Reworking a minibinder against phosphoheptose isomerase, one round at a time

The target is phosphoheptose isomerase from Phycisphaerae bacterium, and the sequence used here may be one domain of it.

Target sequence: MQSLLNAAIDDARNLLEQVRPLAPSLERLARTMLDCWQRRGKVMTCGNGGSCADAIHLAEELSIRFARDRRGLAAIALTDGGAITCAANDYGWERVFSRQVEALGNPGDVLIGFSTSGNSANVIAAVEAARRIGVTTCAFLGKDGGKLKGQADIELHVPHKLTHRVQEAHLLLYHTLCEWIDARVA

Starting binder, a minibinder of 64 residues: SRRVRRAIRHLRKNIGDLTPIGQKRAVARFAELLRSGNYPELLRQGREFATDEEEAADEAEDAA

Predicted complex (target, then binder):
């Protein structure tokens, strides 16, 4: 156990040094989200599996609370079970997020998609639908970035082969985003 | 005006933070705002492109 934990710590520390250059893109996302809320817009989040957990987590930390008492910020994860099962049954699995983006999205809203592979068909479809509507798009990516690489307006690419290492780095990035936002919202 | 030139400077300096697709979409939005004369909106979106350091410098300059 000790050698496994030490190796995980060393791998994670090395990866986290590699995300330092993402600061400008992370600030761009934060300022885009602030502008969105000033216009009474909303942030939508989506992802699969552990990236679904990231989508839910970010949305609740904006809409309810992060580290201090402040007003709720409009954010929703596209995780309603009825919406997902209906869309999967009637339109196919790749449509489960994009159908919700089409129904809920307005020009000037923000979509944040999490995909460690960059090849999740339902996240790709959501980004494409958001782009057609005039929703600003952000992708949190891992590995080689997959098909999603270069396809969102803002990209946070963590270049690591292990999904769980990527998701740890994504967590640090979106928690840093929440810290920045908390310092600027009354 | 000085404030419009400041907004365009922030866009030009910081647009590289976006992907190529994001850059194209941002340029198109700013060009339309200029063409339509919607300066209040252009100034607001220009502030979105400022960094924390640039925003602080702008506030200090305006207070002097």
């Amino acid at each position: 156990m000790q050698s496994l934990l030490n190796a995980a710590i060393d791998d994670a520390r090395n990866l986290l040094e590699q995300v330092r250059p993402l600061a400008p893109s992370l600030e761009r996302l934060a300022r885009t989200m602030l502008d969105c809320w000033q216009r009474r817009g909303k942030v939508m989040t989506c992802g699969n599996g552990g990236s679904c957990a990231d989508a839910i987590h970010l949305a609740e930390e904006l809409s309810i609370r992060f580290a201090r008492d402040r007003r709720g910020l409009a954010a929703i994860a596209l995780t309603d079970g009825g919406a997902i099962t209906c869309a999967a049954n009637d339109y196919g699995w790749e449509r489960v997020f994009s159908r919700q983006v089409e129904a809920l999205g307005n020009p000037g809203d923000v979509l944040i998609g999490f995909s460690t592979s960059g090849n999740s068909a339902n996240v790709i479809a959501a980004v494409e639908a958001a782009r057609r509507i005039g929703v600003t798009t952000c992708a949190f990516l891992g590995k080689d970035g997959g098909k999603l690489k270069g396809q969102a307006d803002i990209e946070l690419h963590v270049p690591h082969k292990l999904t769980h290492r990527v998701q740890e780095a994504h967590l640090l990035l979106y928690h840093t985003l929440c810290e920045w936002i908390d310092a600027r919202v009354a | 005006s000085r404030r419009v030139r400041r907004a365009i400077r922030h866009l030009r300096k910081n647009i590289g933070d976006l992907t190529p697709i994001g850059q194209k979409r941002a340029v198109a939005r700013f060009a339309e705002l200029l063409r339509s004369g919607n300066y209040p909106e252009l100034l607001r979106q220009g502030r979105e492109f400022a960094t924390d350091e640039e925003e602080a410098a702008d506030e200090a300059e305006d207070a002097a």

Both the structures and the effects of each replacement come from computation, not from experiment.

The first round makes the replacement R44→K in the binder's third helix. Predicted affinity is essentially unchanged, so the starting design remains the baseline. R44 forms a salt bridge with the target's D35 and packs against the target's R39, although those two arginines carry the same charge. K44 keeps the positive charge but makes only marginal contact with either residue. The binder's D52 also loses its hydrogen bonds to E27 and W180 of the target. Why these losses carry no predicted cost is not clear from the contacts.

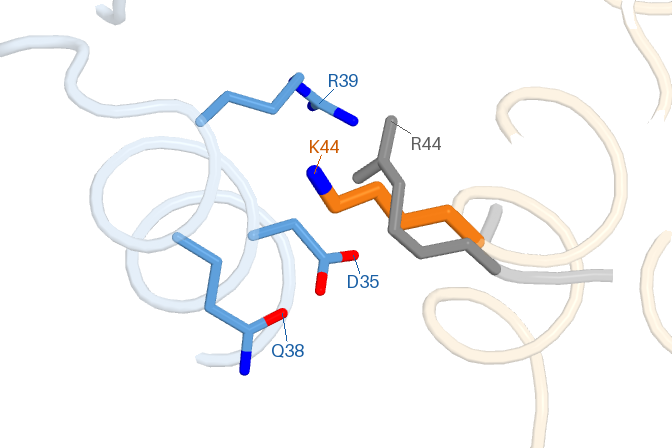
R44→K with the target's D35, Q38 and R39; the old side chain is gray, the new one orange and the target's residues blue. These views use one predicted model apiece and draw its polar contacts as dashes; only those that persist from model to model count as bonds in the text.

The next round turns to the start of the binder's fourth helix, with D52→I. It leaves the modelled interaction about as strong as before, and the baseline stays. D52 has salt bridges with R31 and R184 of the target, a hydrogen bond to W180, and a backbone hydrogen bond to E27, whose negative charge lies close to its own. I52 keeps only the packing on W180. One plausible reading is that losing the attraction to the arginines is offset by losing the repulsion from E27.

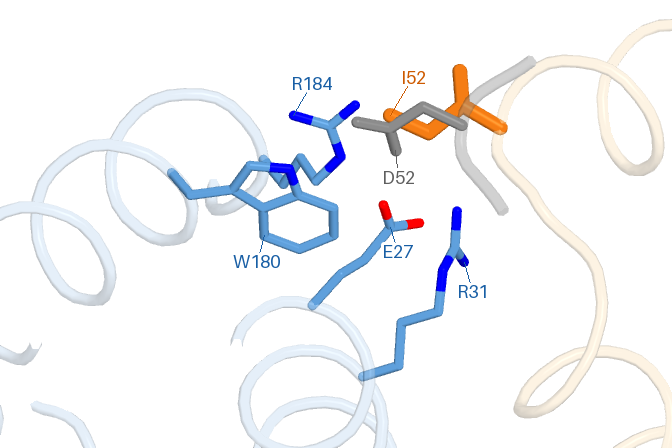
D52→I with the target's E27, R31, W180 and R184.

The same position is tested again with D52→N, and again predicted affinity barely moves; the baseline is kept. Asparagine is close to aspartate in size but has no charge. N52 makes a hydrogen bond to the target's R31, while the salt bridges and the contacts with W180 and E27 disappear. As with isoleucine, removing the charge takes away both an attraction to arginines and a repulsion from E27, which may be why the balance hardly shifts.

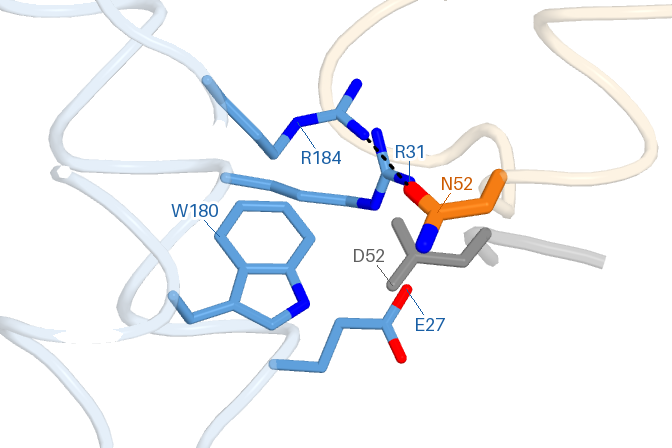
D52→N with the target's E27, R31, W180 and R184.

Back in the third helix, the replacement is E48→S. This one is expected to enhance affinity, and it becomes the new baseline. E48 packs on R31, T32 and D35 of the target and hydrogen-bonds to T32, but its negative charge sits near that of D35. S48 is smaller and neutral. It still packs on D35, and the backbone hydrogen bond to the target's R28 survives. Relief from the repulsion between E48 and D35 is a likely reason for the gain, even though several contacts are given up.

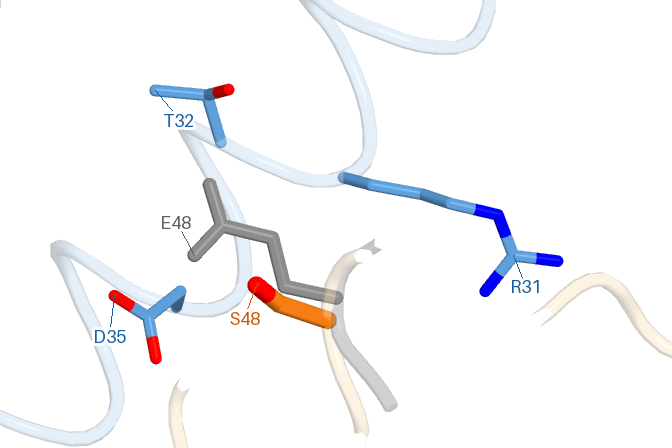
E48→S with the target's R31, T32 and D35.

With S48 in place, position 44 is revisited as R44→L. The modelled interaction gets much weaker, and the baseline does not change. The arginine had been placed beside D35 and R39 of the target, but for the leucine design the model gives no binding arrangement that can be trusted. Its contacts therefore cannot be read. Leucine is greasy and uncharged, which may suit this charged neighborhood poorly, but the model offers no contacts to support that idea.

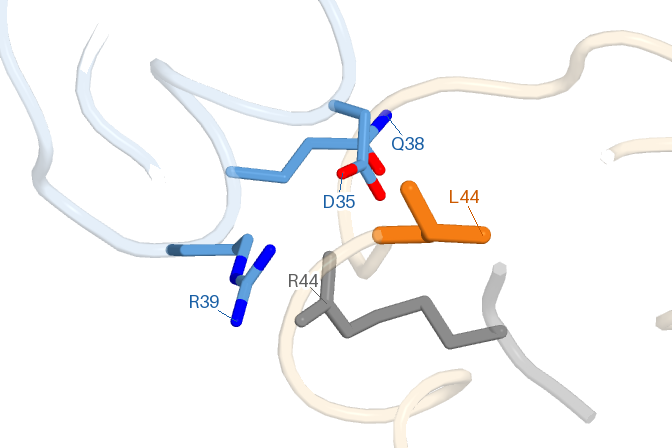
R44→L, with the variant laid onto the earlier design's pose, and the target's D35, Q38 and R39.

The following round changes the new serine, S48→I. Predicted affinity increases again, and I48 is carried forward. The serine packed only on the target's D35; the isoleucine packs on both T32 and D35, and the backbone hydrogen bond to R28 is retained. Isoleucine is larger than serine and equally free of charge, so the gain plausibly comes from fuller packing without bringing back a negative charge beside D35. Elsewhere, D52 regains hydrogen bonds to E27 and W180, while R44 no longer packs on R39.

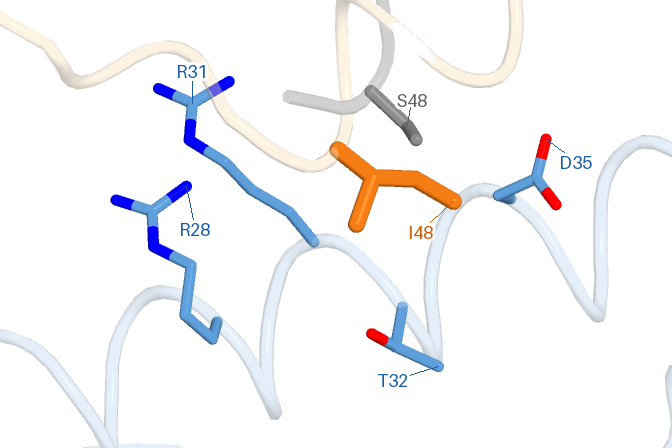
S48→I with the target's R28, R31, T32 and D35.

Two neighboring residues at the end of the third helix and in the loop after it change together in F49→Q/A50→I. The pair is expected to reduce affinity severely, and the baseline is retained. Beforehand, the backbone of F49 hydrogen-bonds to the target's R28, and the backbone of A50 to both R28 and R31. Afterwards the model finds no dependable placement for the binder, so the fate of these bonds is unknown. Nor can the damage be assigned to either replacement, since they were made together.

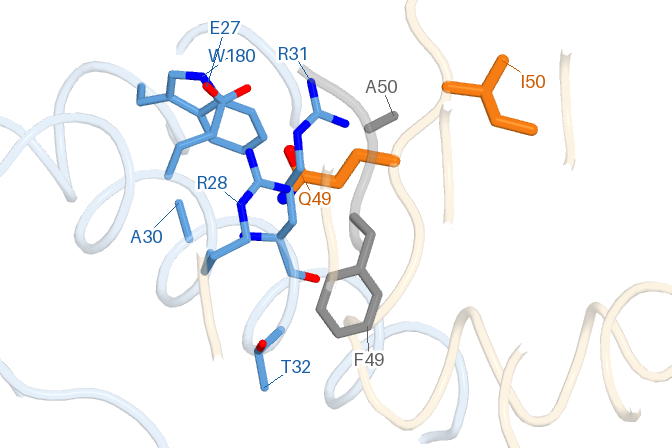
F49→Q/A50→I, with the variant laid onto the earlier design's pose, and the target's E27, R28, A30, R31, T32 and W180.

A subtler replacement follows in the fourth helix, E55→D. Predicted affinity stays level, and the baseline stands. Glutamate and aspartate carry the same negative charge, aspartate on a shorter side chain, and the salt bridge with the target's R31 is present in both. That preserved charge pairing probably explains the flat result. The binder's R47 and T51 also pick up backbone hydrogen bonds to R31, with no evident benefit.

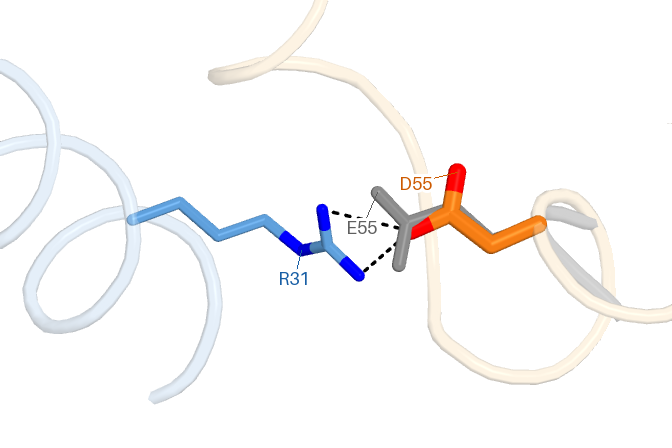
E55→D with the target's R31.

The second helix is next, with F30→M. The modelled interaction is neither clearly stronger nor clearly weaker, so the baseline goes on unchanged. Neither the phenylalanine nor the methionine has a lasting contact with the target. Both are large and hydrophobic, and a swap of like for like away from the interface would be expected to matter little. The small shifts elsewhere, including I48 losing its packing on the target's T32, leave no visible mark on the prediction.

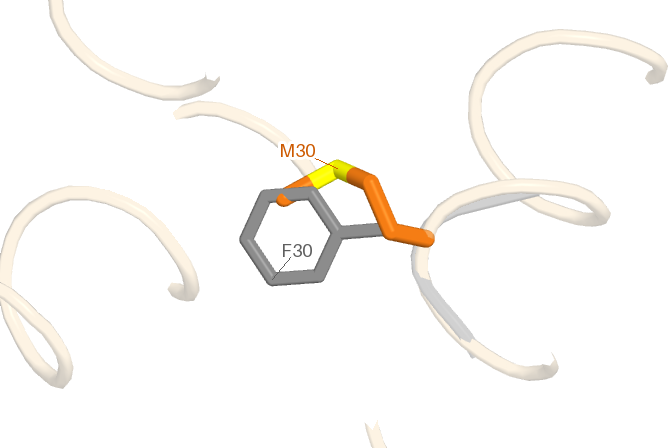
F30→M, where no target residue is close enough to be drawn.

Two charged residues change at once in D17→N/R25→K. Predicted affinity decreases, and neither replacement is kept. In the first helix, D17 forms a salt bridge with the target's R28; N17 loses it but keeps its packing on P24 and its backbone hydrogen bond to S25. In the second helix, R25 makes a salt bridge with D153 and hydrogen bonds to the backbone of R131 and V135. K25 retains the salt bridge but not those hydrogen bonds. Either loss could contribute, and this round cannot separate them.

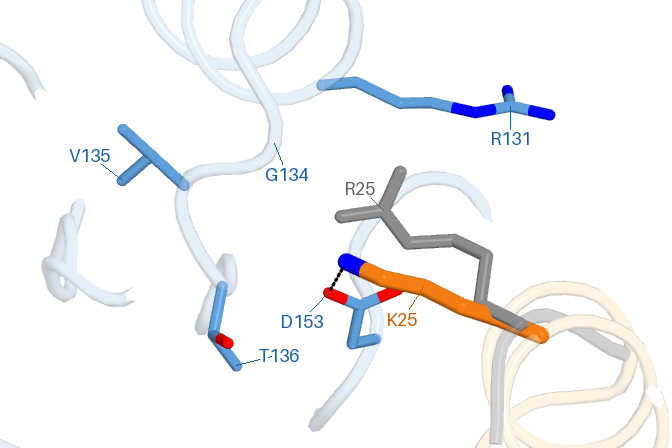
R25→K with the target's R131, G134, V135, T136 and D153.

Another pair comes next, L18→A in the loop after the first helix and F49→Y in the third helix. L18→A/F49→Y is predicted to weaken binding heavily, and the baseline holds. L18 packs on R28 and I154 of the target, while the smaller A18 reaches only R28. Y49 gains packing on R31, T32 and D35 and a hydrogen bond to D35, but the backbone hydrogen bond from position 49 to R28 is gone. The lost contacts are candidates for the drop, though the pairing hides which matters more.

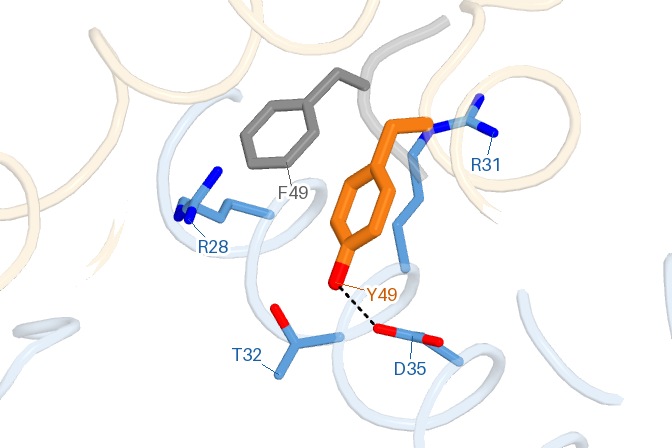
F49→Y, with the old binder laid onto the new pose, and the target's R28, R31, T32 and D35.

R25 is then tested alone, as R25→V. The modelled interaction becomes far weaker, and the arginine stays in the baseline. Its salt bridge with D153, its packing on R131 and D153, and its hydrogen bonds to the backbone of R131 and V135 are all lost; V25 merely grazes D153. Valine is short and uncharged, so it cannot replace the charge pairing or the hydrogen bonds, which probably accounts for the size of the drop.

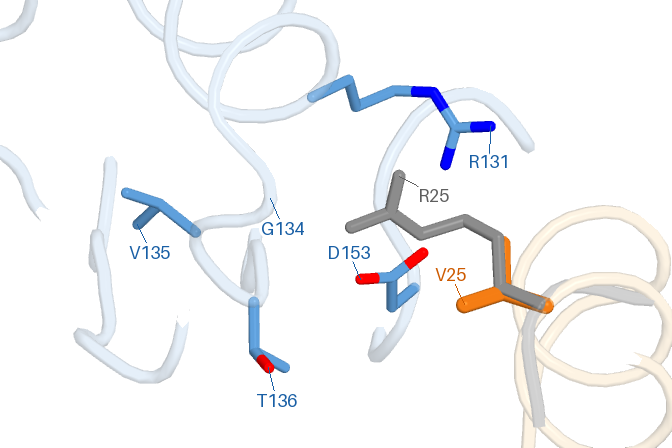
R25→V with the target's R131, G134, V135, T136 and D153.

The next pair is I21→K in the second helix with Q45→F in the third. I21→K/Q45→F leaves predicted affinity much as it was, and the baseline is not replaced. I21 packs on the target's Q151. K21 packs on both Q151 and R131 and hydrogen-bonds to Q151, but it also puts a positive charge near R131. That repulsion may cancel the new contacts. Position 45 has only a faint contact with the target as either glutamine or phenylalanine.

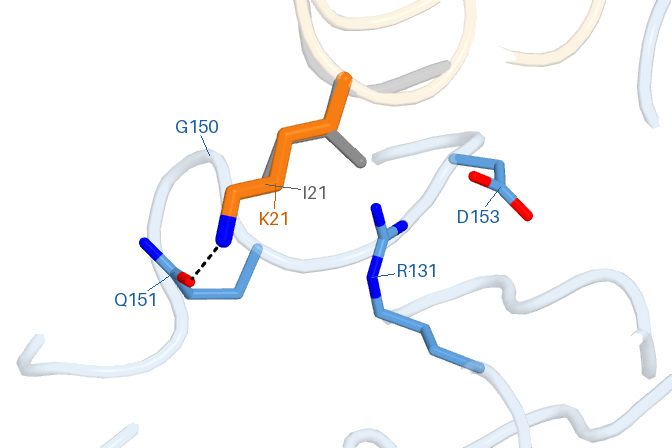
I21→K with the target's R131, G150, Q151 and D153.

Position 45 changes again, this time beside its helix neighbor, in L43→I/Q45→Y. The pair is expected to enhance affinity, and both replacements enter the baseline. The direct contacts hardly account for it: position 43 has no steady contact with the target before or after, and Y45 only skims R39. Elsewhere, I21 now packs on R131 and R44 on R39. These added contacts may help, but the credit cannot be divided between the two replacements.

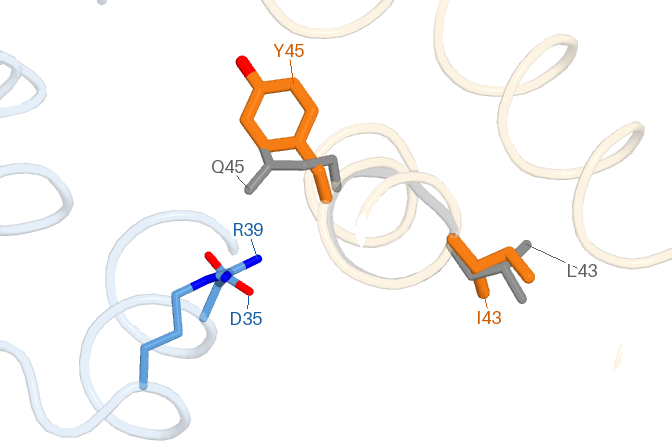
L43→I/Q45→Y with the target's D35 and R39.

R44→A then trims the arginine to a small side chain. Predicted affinity is about the same, and R44 remains in the baseline. In this design R44 packs on the target's R39 despite their matching charges, whereas A44 has only slight contact with D35 and R39. Giving up packing while also removing a repulsion may come out roughly even.

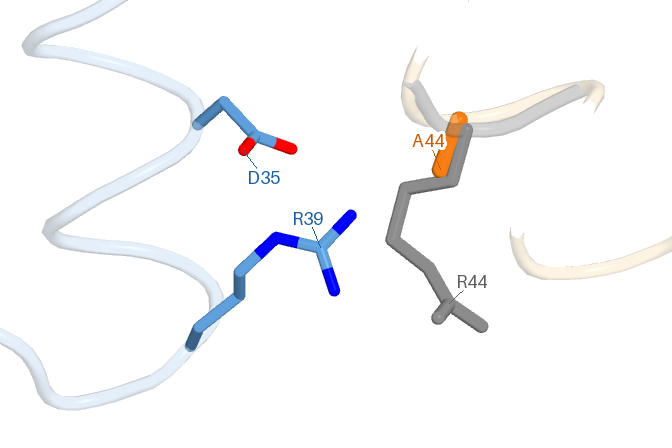
R44→A with the target's D35 and R39.

The best design is therefore the one carrying L43→I, Q45→Y and, by way of serine, E48→I. Its predicted affinity is far higher than that of the starting design.

Final binder: SRRVRRAIRHLRKNIGDLTPIGQKRAVARFAELLRSGNYPELIRYGRIFATDEEEAADEAEDAA

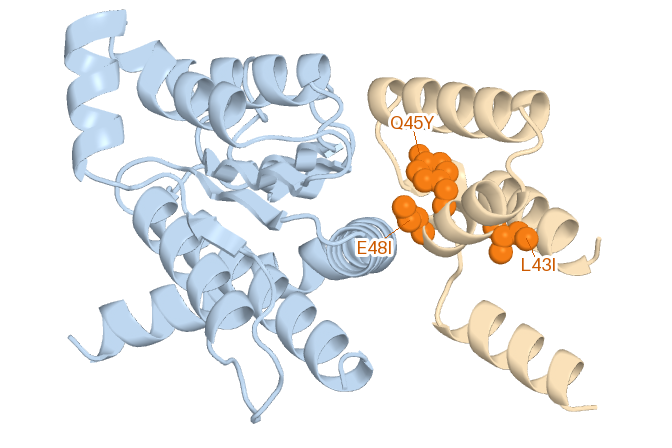
The whole final complex, with the target pale blue, the binder pale orange, and the side chains that differ from the start as orange spheres.

What do the predictions favor against this target? The clearest lesson is at position 48, beside the target's T32 and D35. They favor an uncharged side chain there, and isoleucine over the smaller serine; a negative charge facing D35 is best avoided.

Position 25 calls for arginine, which pairs with D153 and reaches the backbone of R131 and V135. Valine is heavily penalized. Lysine was tried only alongside D17→N, so its own cost is uncertain, as is the value of D17's salt bridge with R28.

L18, F49 and A50 are best left alone for now. The replacements there did badly, but always in pairs, so the need for each residue is not proven. The pair I43 and Y45 is worth keeping together, with the source of its benefit still open.

Other positions look more forgiving. Position 52 tolerates the loss of its charge, and position 55 accepts either acid opposite R31. Position 44 accepts lysine or alanine, but leucine is predicted to be very harmful, so bulky greasy side chains are a risk there. A long list of contacts is not enough: near D35, removing a badly placed charge was predicted to be worth more than the contacts it cost.